The starting design was a 65-residue minibinder, one strand followed by two helices, modelled against a Roadblock/LAMTOR2 domain-containing protein from Chloroflexota.

Target sequence: MDSKQVLTRTKAGRRFMGFMRALNRGSEQDVRGLVENDITDDALNAHSAEVWEAQLQYIRAMSGGLRVVNVIAEDEYRVVVLMQAHDNERLHVIDMAVEEDFPHRVAQFIQRLA

Starting binder: DPFFVIFFGAFRFDPKFARKVLRTIAEMLRSKDRRTRRIGLFLLRVLLEDYRRYRRSRRRRRRRR

A model of the two together, with the target as the first chain:
């Protein structure tokens, strides 16, 4: 089963794919759009929009973009995905949780270098 | 060294979700491919650190009154 097909089955998976596509495009407008539309208010209260933008831009810049290698675990509101950086082939593990209520915005985003 | 971004609290350890992660780790550790086994070991370290963090937060809650 293709990893992208697995990620279309749950709310977390679908949000993850959309989130990562926008991050991989990486323009200031794309990243700002993610922060304005796709992150929960609670997460934005914990860290300002400017901090979120800077962190996401840093991930994009350090990786050159991330592609899905394997889905480690998948649940309706949480995914753990193994990703590979385009520029240096380094592996990243992303653990993303989304809110249970529509529109299932990102409530937690943890990125680790493998 | 791990780099991570945490939004809205610490990583939450959930036993049911952790079992899914552990199942995948076990499959990777049995792989004939060395790179896959190394990734499995990395994920196991992450899971154990998450479990230790979870235990520490439970100890803090038990100490608060």
């Amino acid at each position: 089963m293709d990893s992208k097909q697995v990620l279309t089955r749950t709310k977390a998976g679908r949000r993850f794919m959309g989130f990562m596509r926008a991050l991989n495009r990486g323009s200031e407008q794309d990243v700002r759009g993610l922060v304005e539309n796709d992150i929960t208010d609670d997460a934005l209260n914990a860290h300002s929009a400017e901090v979120w933008e800077a962190q996401l831009q840093y991930i994009r810049a350090m990786s050159g973009g991330l592609r899905v290698v394997n889905v480690i675990a998948e649940d309706e509101y949480r995914v753990v995905v193994l990703m590979q950086a385009h520029d240096n082939e380094r592996l990243h593990v992303i653990d993303m949780a989304v809110e249970e209520d529509f529109p299932h915005r990102v409530a937690q985003f943890i990125q680790r270098l493998a | 060294d791990p780099f991570f971004v945490i939004f809205f609290g610490a990583f939450r350890f959930d036993p049911k979700f952790a079992r899914k992660v552990l199942r995948t780790i076990a499959e990777m550790l049995r792989s004939k491919d060395r790179r896959t086994r190394r990734i499995g070991l990395f994920l196991l370290r992450v899971l154990l650190e998450d479990y230790r963090r979870y235990r520490r937060s439970r100890r803090r809650r038990r100490r608060r009154r």

The binder's strand lay between a target helix, at Gln55 and Tyr58, and a target strand, at Ile110 and Gln111. Its helices covered the target's sheet: binder Phe17 sat among target Ala73 to Asp75 and Arg78 to Val80, while binder Phe42 met target Val93, Arg112 and Ala114. All structures and shifts in binding were computed, and none was checked by measurement. Each mutant was compared with the parent, the best binder up to that point.

The first mutant carried F8L, in the binder's strand, where Phe8 had only grazed target Ala107 and Gln108. Predicted affinity rose, and this became the parent. Leu8 settled against target His47, Trp52, Gln55 and Phe109, with a backbone hydrogen bond to Phe109, while binder Phe4 gained one to target Leu113. The smaller, more flexible leucine probably fitted between helix and sheet, letting the two strands pair.

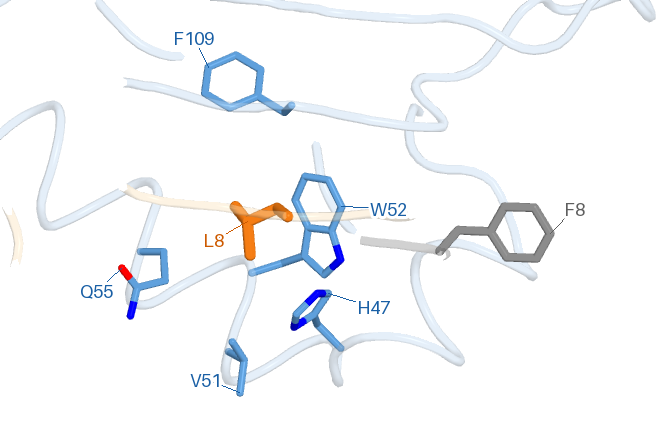
F8L near target His47, Trp52 and Phe109, with the old binder overlaid on the new pose (old side chain gray, new orange, target blue). In every panel, a dashed line is a polar contact in that particular model; only those that persist from model to model count as bonds in the text.

Next came F7Y, F11A and F42L. Binder Phe7 had rested on target Ile110, loop residue Phe11 had brushed Gln108 and Ile110, and Phe42 had covered Val93 and Arg112 to Ala114. The mutant was expected to be a much weaker binder. Tyr7 and Ala11 kept similar contacts, but Leu42 reached only Ala114, and binder Gly9 lost its hydrogen bond to target His47. Loss of the broad ring at 42 was a plausible cause, though not an isolated one.

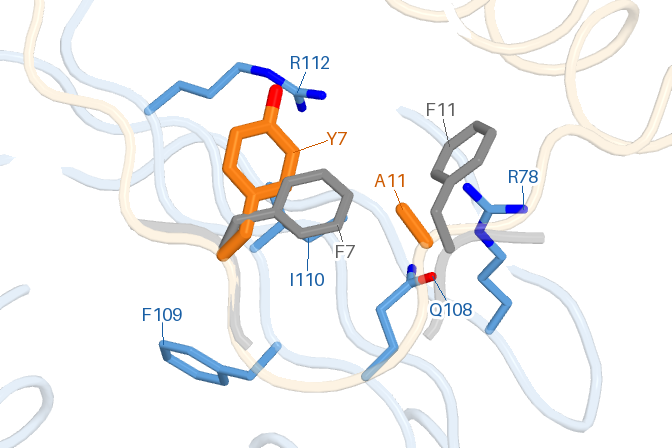
F7Y and F11A beside target Gln108 and Ile110.

I6T, F42W and V46N were tried together. Binder Ile6 had touched target Gln55, Tyr58 and Ile59, Phe42 had spanned Val93 and the target's last residues, and Val46 had leaned on Arg112. Predicted affinity was essentially unchanged, and the parent stayed. Thr6 hydrogen-bonded to target Gln55 and Gln111, Trp42 kept all the phenylalanine's partners, and Asn46 still met Arg112. Another large aromatic apparently served at 42.

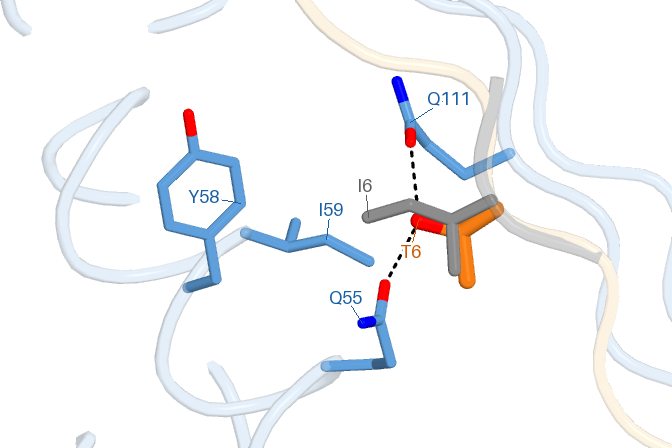
I6T among target Gln55, Tyr58, Ile59 and Gln111.

Another mutant combined I6F, F7V, A10V and F42Q. Binder Ile6 had faced the target helix, Phe7 had touched Ile110, Ala10 had skimmed Ala107 and Gln108, and Phe42 had covered the Val93 patch. Predicted affinity fell sharply. Val10 gained a backbone bond to target Ala107 and Val7 kept Ile110, but Phe6 lost Ile59 and Gln42 retained only Ala114. Polar glutamine was probably a poor cover for that largely nonpolar patch.

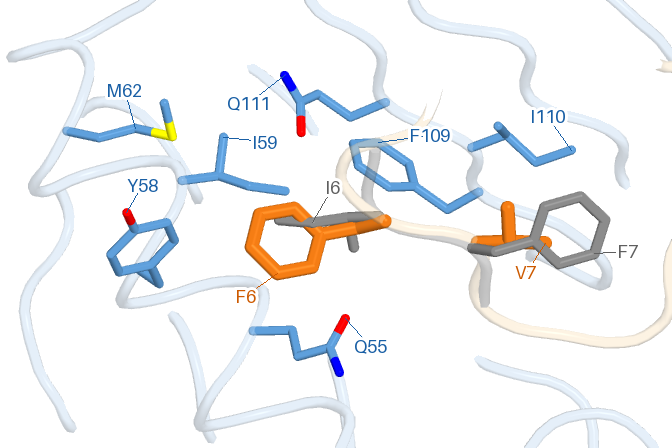
I6F and F7V with target Gln55, Tyr58 and Ile110.

I6M, F7Y, R35A and F42Q followed. Alongside the contacts just described for binder Ile6, Phe7 and Phe42, Arg35 in the second helix had touched target Leu91 and bonded to the Glu89 backbone. A far weaker binder was predicted. Met6 lost target Tyr58, Tyr7 kept Ile110, Ala35 had no lasting partner, and Gln42 again reached only Ala114. Position 42 remained the suspect, although each loss of its ring had come with a change at 7.

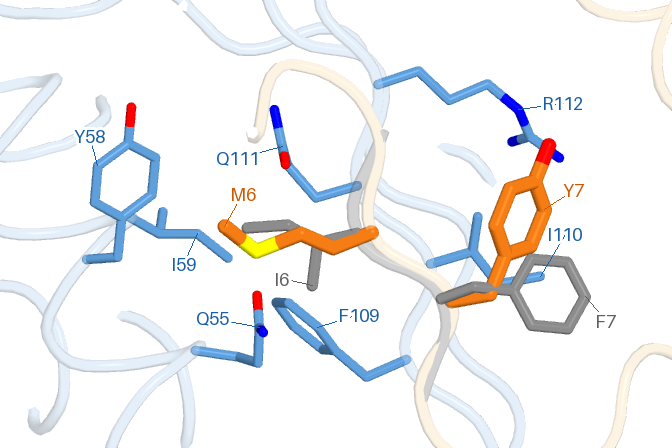
I6M and F7Y with target Gln55, Ile59 and Ile110.

F17E, R35F, I39L and L43Y altered both binder helices. Phe17 had occupied its site by target Glu74 and Asp75, Arg35 and Ile39 had shared Leu91, Ile39 had also met Leu82, and Leu43 had touched Ile72 and Val93. Predicted affinity dropped steeply. The mutant could not be placed reliably, so its contacts were unknown. Glutamate at 17 may have both removed aromatic packing and repelled the two acidic neighbours.

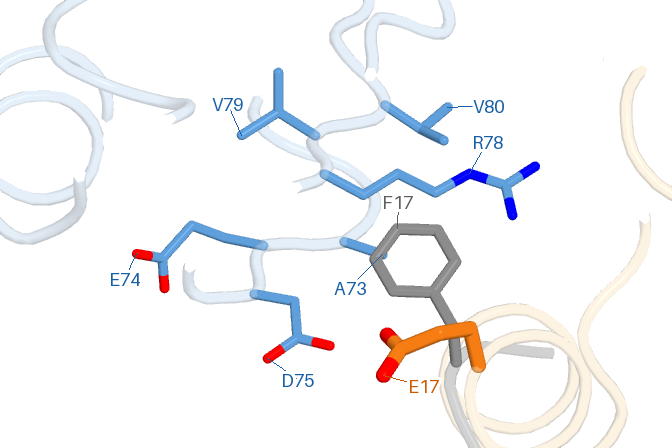
F17E, overlaid on the parent's pose, near target Glu74, Asp75 and Val80.

The next changes were D1Y, L8Q and F11M. Binder Asp1 had been free of the target, Leu8 had nestled by Trp52 and Phe109, and Phe11 had lightly touched Gln108 and Ile110. This mutant was expected to bind more weakly. The pose shifted: Tyr1 found target Tyr58 and Met11 stayed peripheral, but Gln8 left the leucine's site and binder Phe4 lost its pairing with Leu113. An amide probably did not suit those aromatic surroundings.

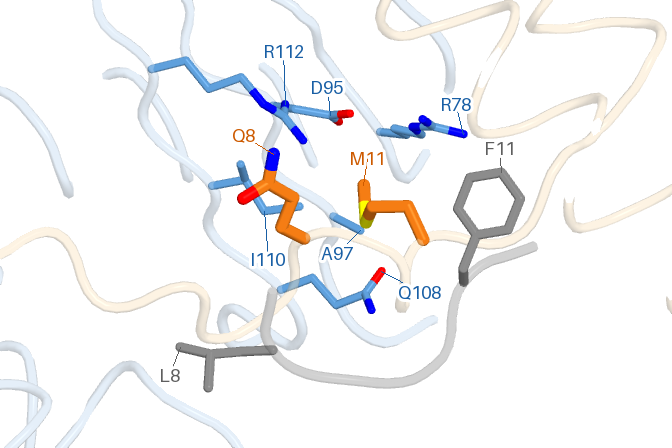
L8Q and F11M near target Gln108, Ile110 and Arg112, with the old binder overlaid on the new pose.

I6L, G9F, F17R and I39Y came as a set. Binder Ile6 had contacted the target helix, Gly9 had bonded to His47, Phe17 had lain by Arg78 and Val80, and Ile39 had touched Leu82 and Leu91. Computed affinity fell a long way, and no dependable binding arrangement emerged. Charge at 17 or added bulk at 9 and 39 could have been responsible, but there were no contacts to judge by.

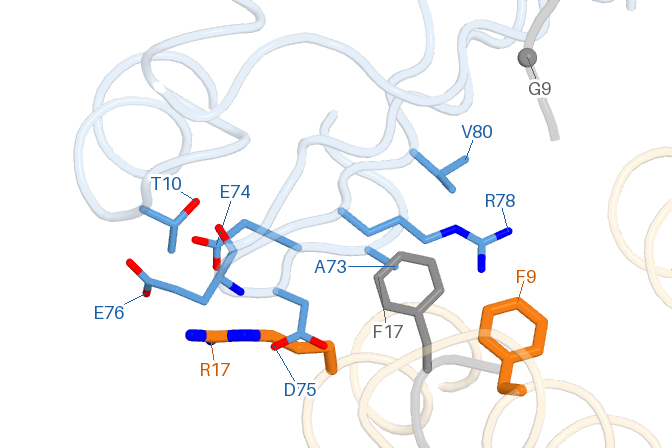
F17R and G9F, overlaid on the parent's pose, with target Asp75, Arg78 and Val80.

M28Y was made alone, in the binder's first helix, where Met28 had just reached target Ile72. Predicted affinity held level, and the change was not kept. Tyr28 formed a hydrogen bond to target Asn70, which perhaps did little more than replace bonds to water.

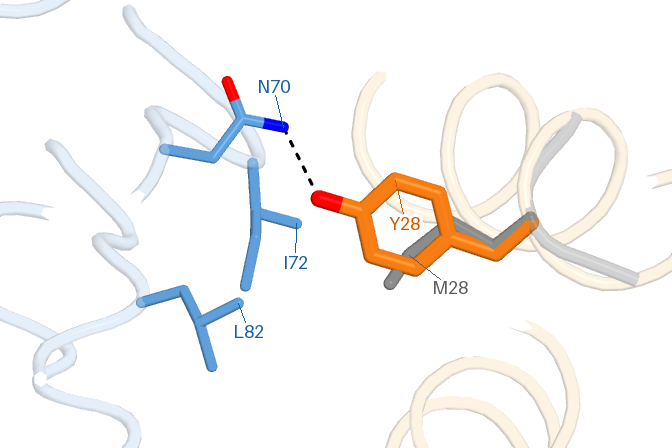
M28Y beside target Asn70, Ile72 and Leu82.

Then came F4L, I6L, L43F and D50S. Binder Phe4 had paired with target Leu113, Ile6 had met the helix, Leu43 had touched Ile72 and Val93, and Asp50 had formed a salt bridge with Arg112, close to Asp95. The result was expected to be a much weaker binder. In a shifted pose, Leu4 touched target Tyr58, Gln111 and Leu113 without the backbone bond, Leu6 kept only Gln55, and Ser50 lost the bridge. Phe43 kept the same partners. Disrupted strand pairing and the missing bridge could both have contributed.

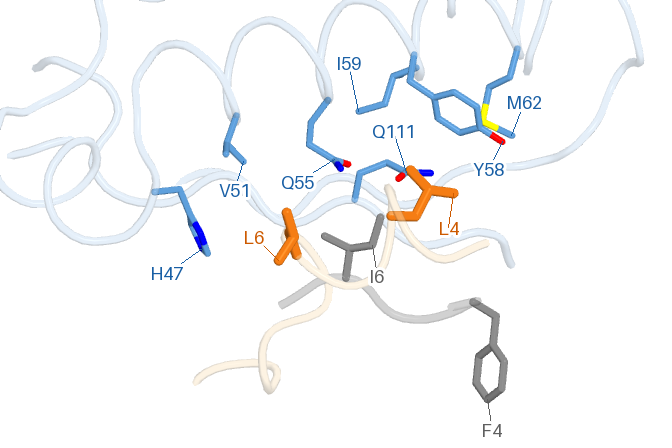
F4L and I6L near target Gln55, Tyr58 and Gln111, with the old binder overlaid on the new pose.

V5A, L8F and R35M were combined next. Binder Val5 had touched target Arg112, Leu8 had filled the Trp52 site, and Arg35 had contacted Glu89 and Leu91. Predicted affinity fell. Ala5 made only glancing contact, and Met35 kept just Leu91. Phe8 met target Trp52 and Phe109, but the binder's backbone bonds to Phe109, Leu113 and His47 disappeared. As in the starting design, the ring at 8 seemed to hinder pairing.

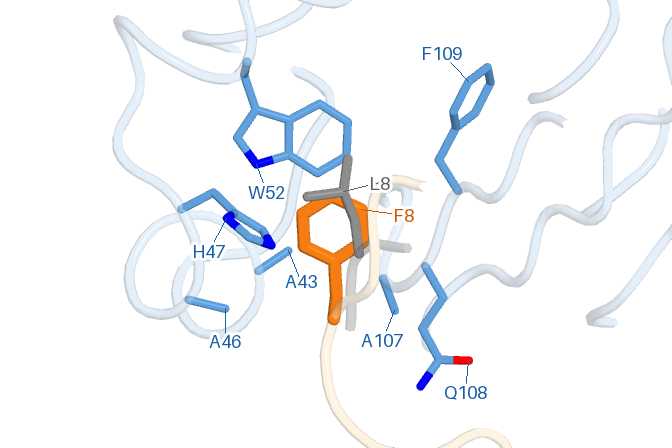
L8F near target His47, Trp52 and Phe109, with the old binder overlaid on the new pose.

F3R, A10T, V21R and M28Y spanned the binder's strand, loop and first helix. Phe3 had lacked a steady partner, Ala10 had skimmed target Ala107 and Gln108, and Val21 and Met28 had grazed the region of Ile72. Predicted affinity rose, and all four changes passed into the new parent. Arg3 brushed target Leu113, Thr10 paired with the Ala107 backbone, Arg21 lay against Ala73 and Val80, and Tyr28 bonded to Asn70 while resting on Ile72. Binder Glu49 also gained a salt bridge to target Arg112. Longer pairing and fuller coverage of the sheet probably helped, though no single change could be credited.

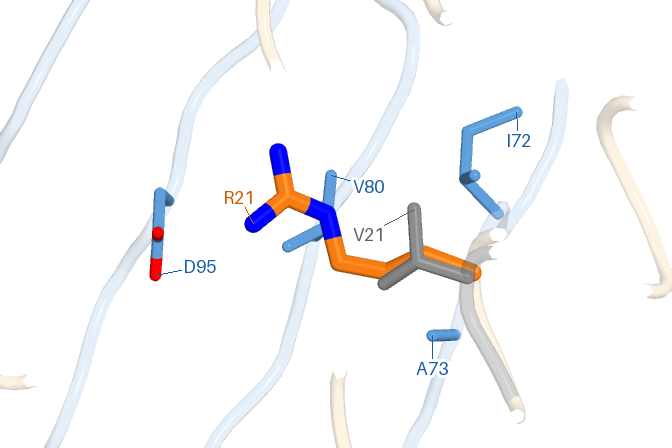
V21R with target Ala73, Val80 and Asp95.

V5I, L8F and F17Y were made on that parent. Binder Val5 had touched target Arg112, Leu8 had sat by Trp52, and Phe17 had occupied the site lined by Ala73 and Val80. A much weaker binder was predicted. Ile5 kept Arg112, Phe8 stayed by Trp52, and Tyr17 added hydrogen bonds to the target backbone, but binder Gly9 and Thr10 lost their bonds to target His47 and Ala107. The ring at 8 may have displaced the loop, and burying a hydroxyl at 17 may have cost more than its bonds returned.

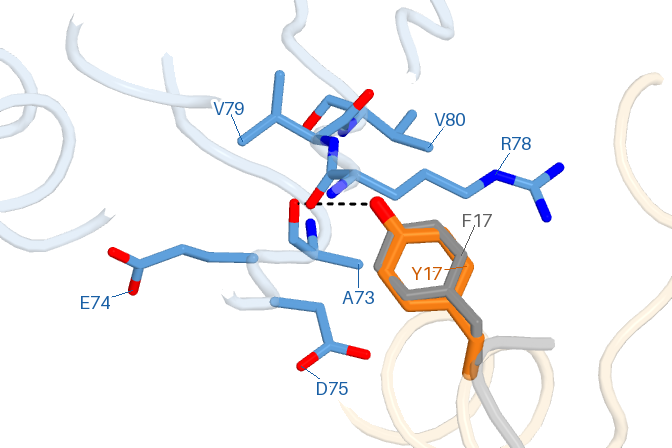
F17Y among target Ala73, Arg78, Val79 and Val80.

Another mutant carried F4I, I6A and L48I. Binder Phe4 had touched target Tyr58 and paired with Leu113, Ile6 had touched Gln55 and Ile59, and Leu48 had made no lasting contact. It was expected to be a stronger binder and became the parent. Ile4 made little contact, Ile48 none, and Ala6 kept only its backbone bond to target Gln111. Binder Arg3 took over the pairing with Leu113, while Val5 reached target Tyr58 and Pro2 met Arg112. Smaller side chains may have let the strand reseat, since their own contacts did not explain the gain.

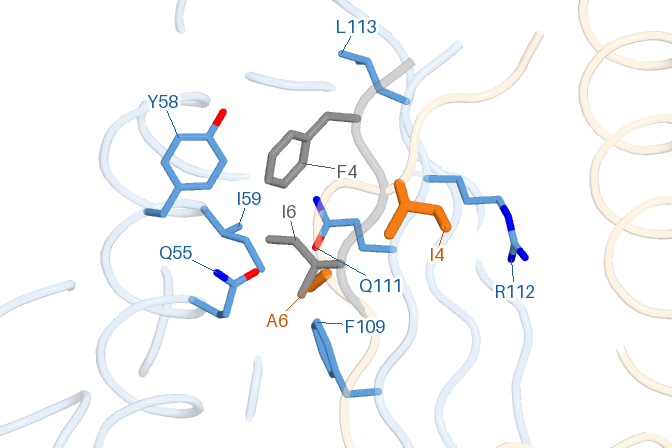
I6A and F4I near target Tyr58, Gln111 and Leu113.

R35F was tested singly, in a parent where binder Arg35 had no steady target partner. Predicted affinity stayed about the same, so the parent was retained. Phe35 rested on target Leu91, a contact perhaps too exposed to matter.

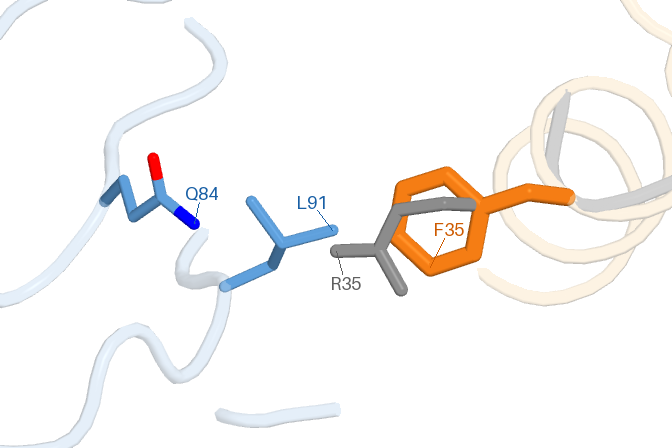
R35F beside target Gln84 and Leu91.

G9R, F42L and D50G were changed together. Binder Gly9 had bonded to target His47, Phe42 had covered Val93, Leu113 and Ala114, and Asp50 had bridged to Arg112. Predicted affinity fell heavily. No trustworthy placement was found, leaving the cause uncertain. The mutant gave up loop flexibility, an aromatic ring and a bridging charge at once, and glycine may also have loosened the helix.

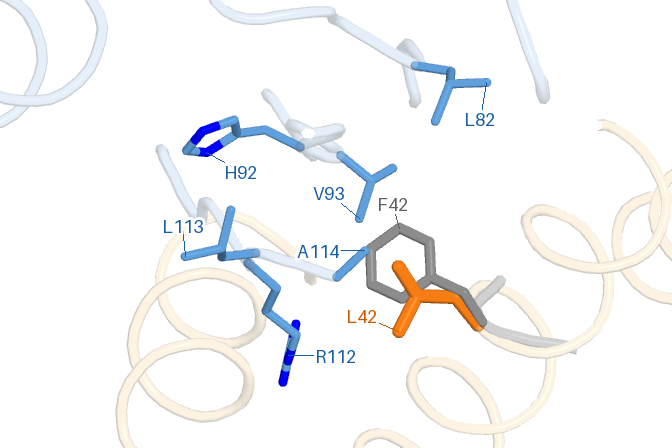
F42L, overlaid on the parent's pose, near target Val93, Leu113 and Ala114.

The best design overall carried F3R, F4I, I6A, F8L, A10T, V21R, M28Y and L48I. It was expected to be a far stronger binder than the start, and its interface was modelled with confidence.

Final binder: DPRIVAFLGTFRFDPKFARKRLRTIAEYLRSKDRRTRRIGLFLLRVLIEDYRRYRRSRRRRRRRR

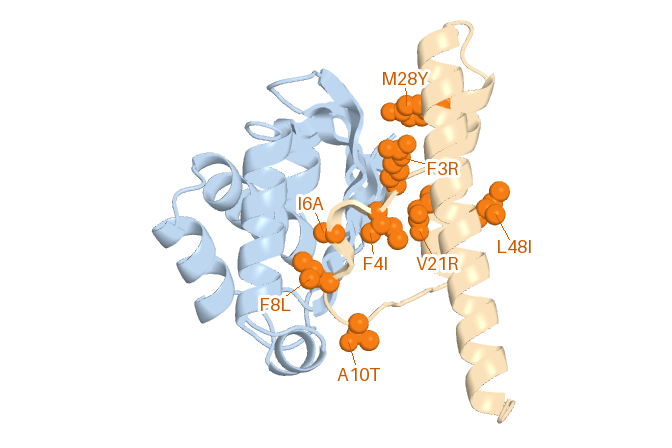
The final complex, with the target pale blue, the binder pale orange and side chains that differ from the start as orange spheres.

The predictions favored a binder strand and loop paired, backbone to backbone, along target Ala107 to Leu113. Leucine at binder position 8, beside target Trp52, was the one gain traced to a single change, and mutants with phenylalanine or glutamine there fared worse. Position 6 accepted small alanine or threonine, while binder Val5 and Phe7 supplied nonpolar contact with target Tyr58 and Ile110.

Over the sheet, the predictions favored phenylalanine at binder 17, a large aromatic at 42, aliphatic residues at 39 and 43, and acidic residues at 49 and 50 near target Arg112, although this evidence came from combined changes and modelled contacts. They argued against charge or a hydroxyl at 17, leucine or glutamine at 42, and bulky replacements for Gly9. A lone extra contact at 28 or 35 made little predicted difference, so the better prospect was to preserve the strand pairing and both aromatic anchors.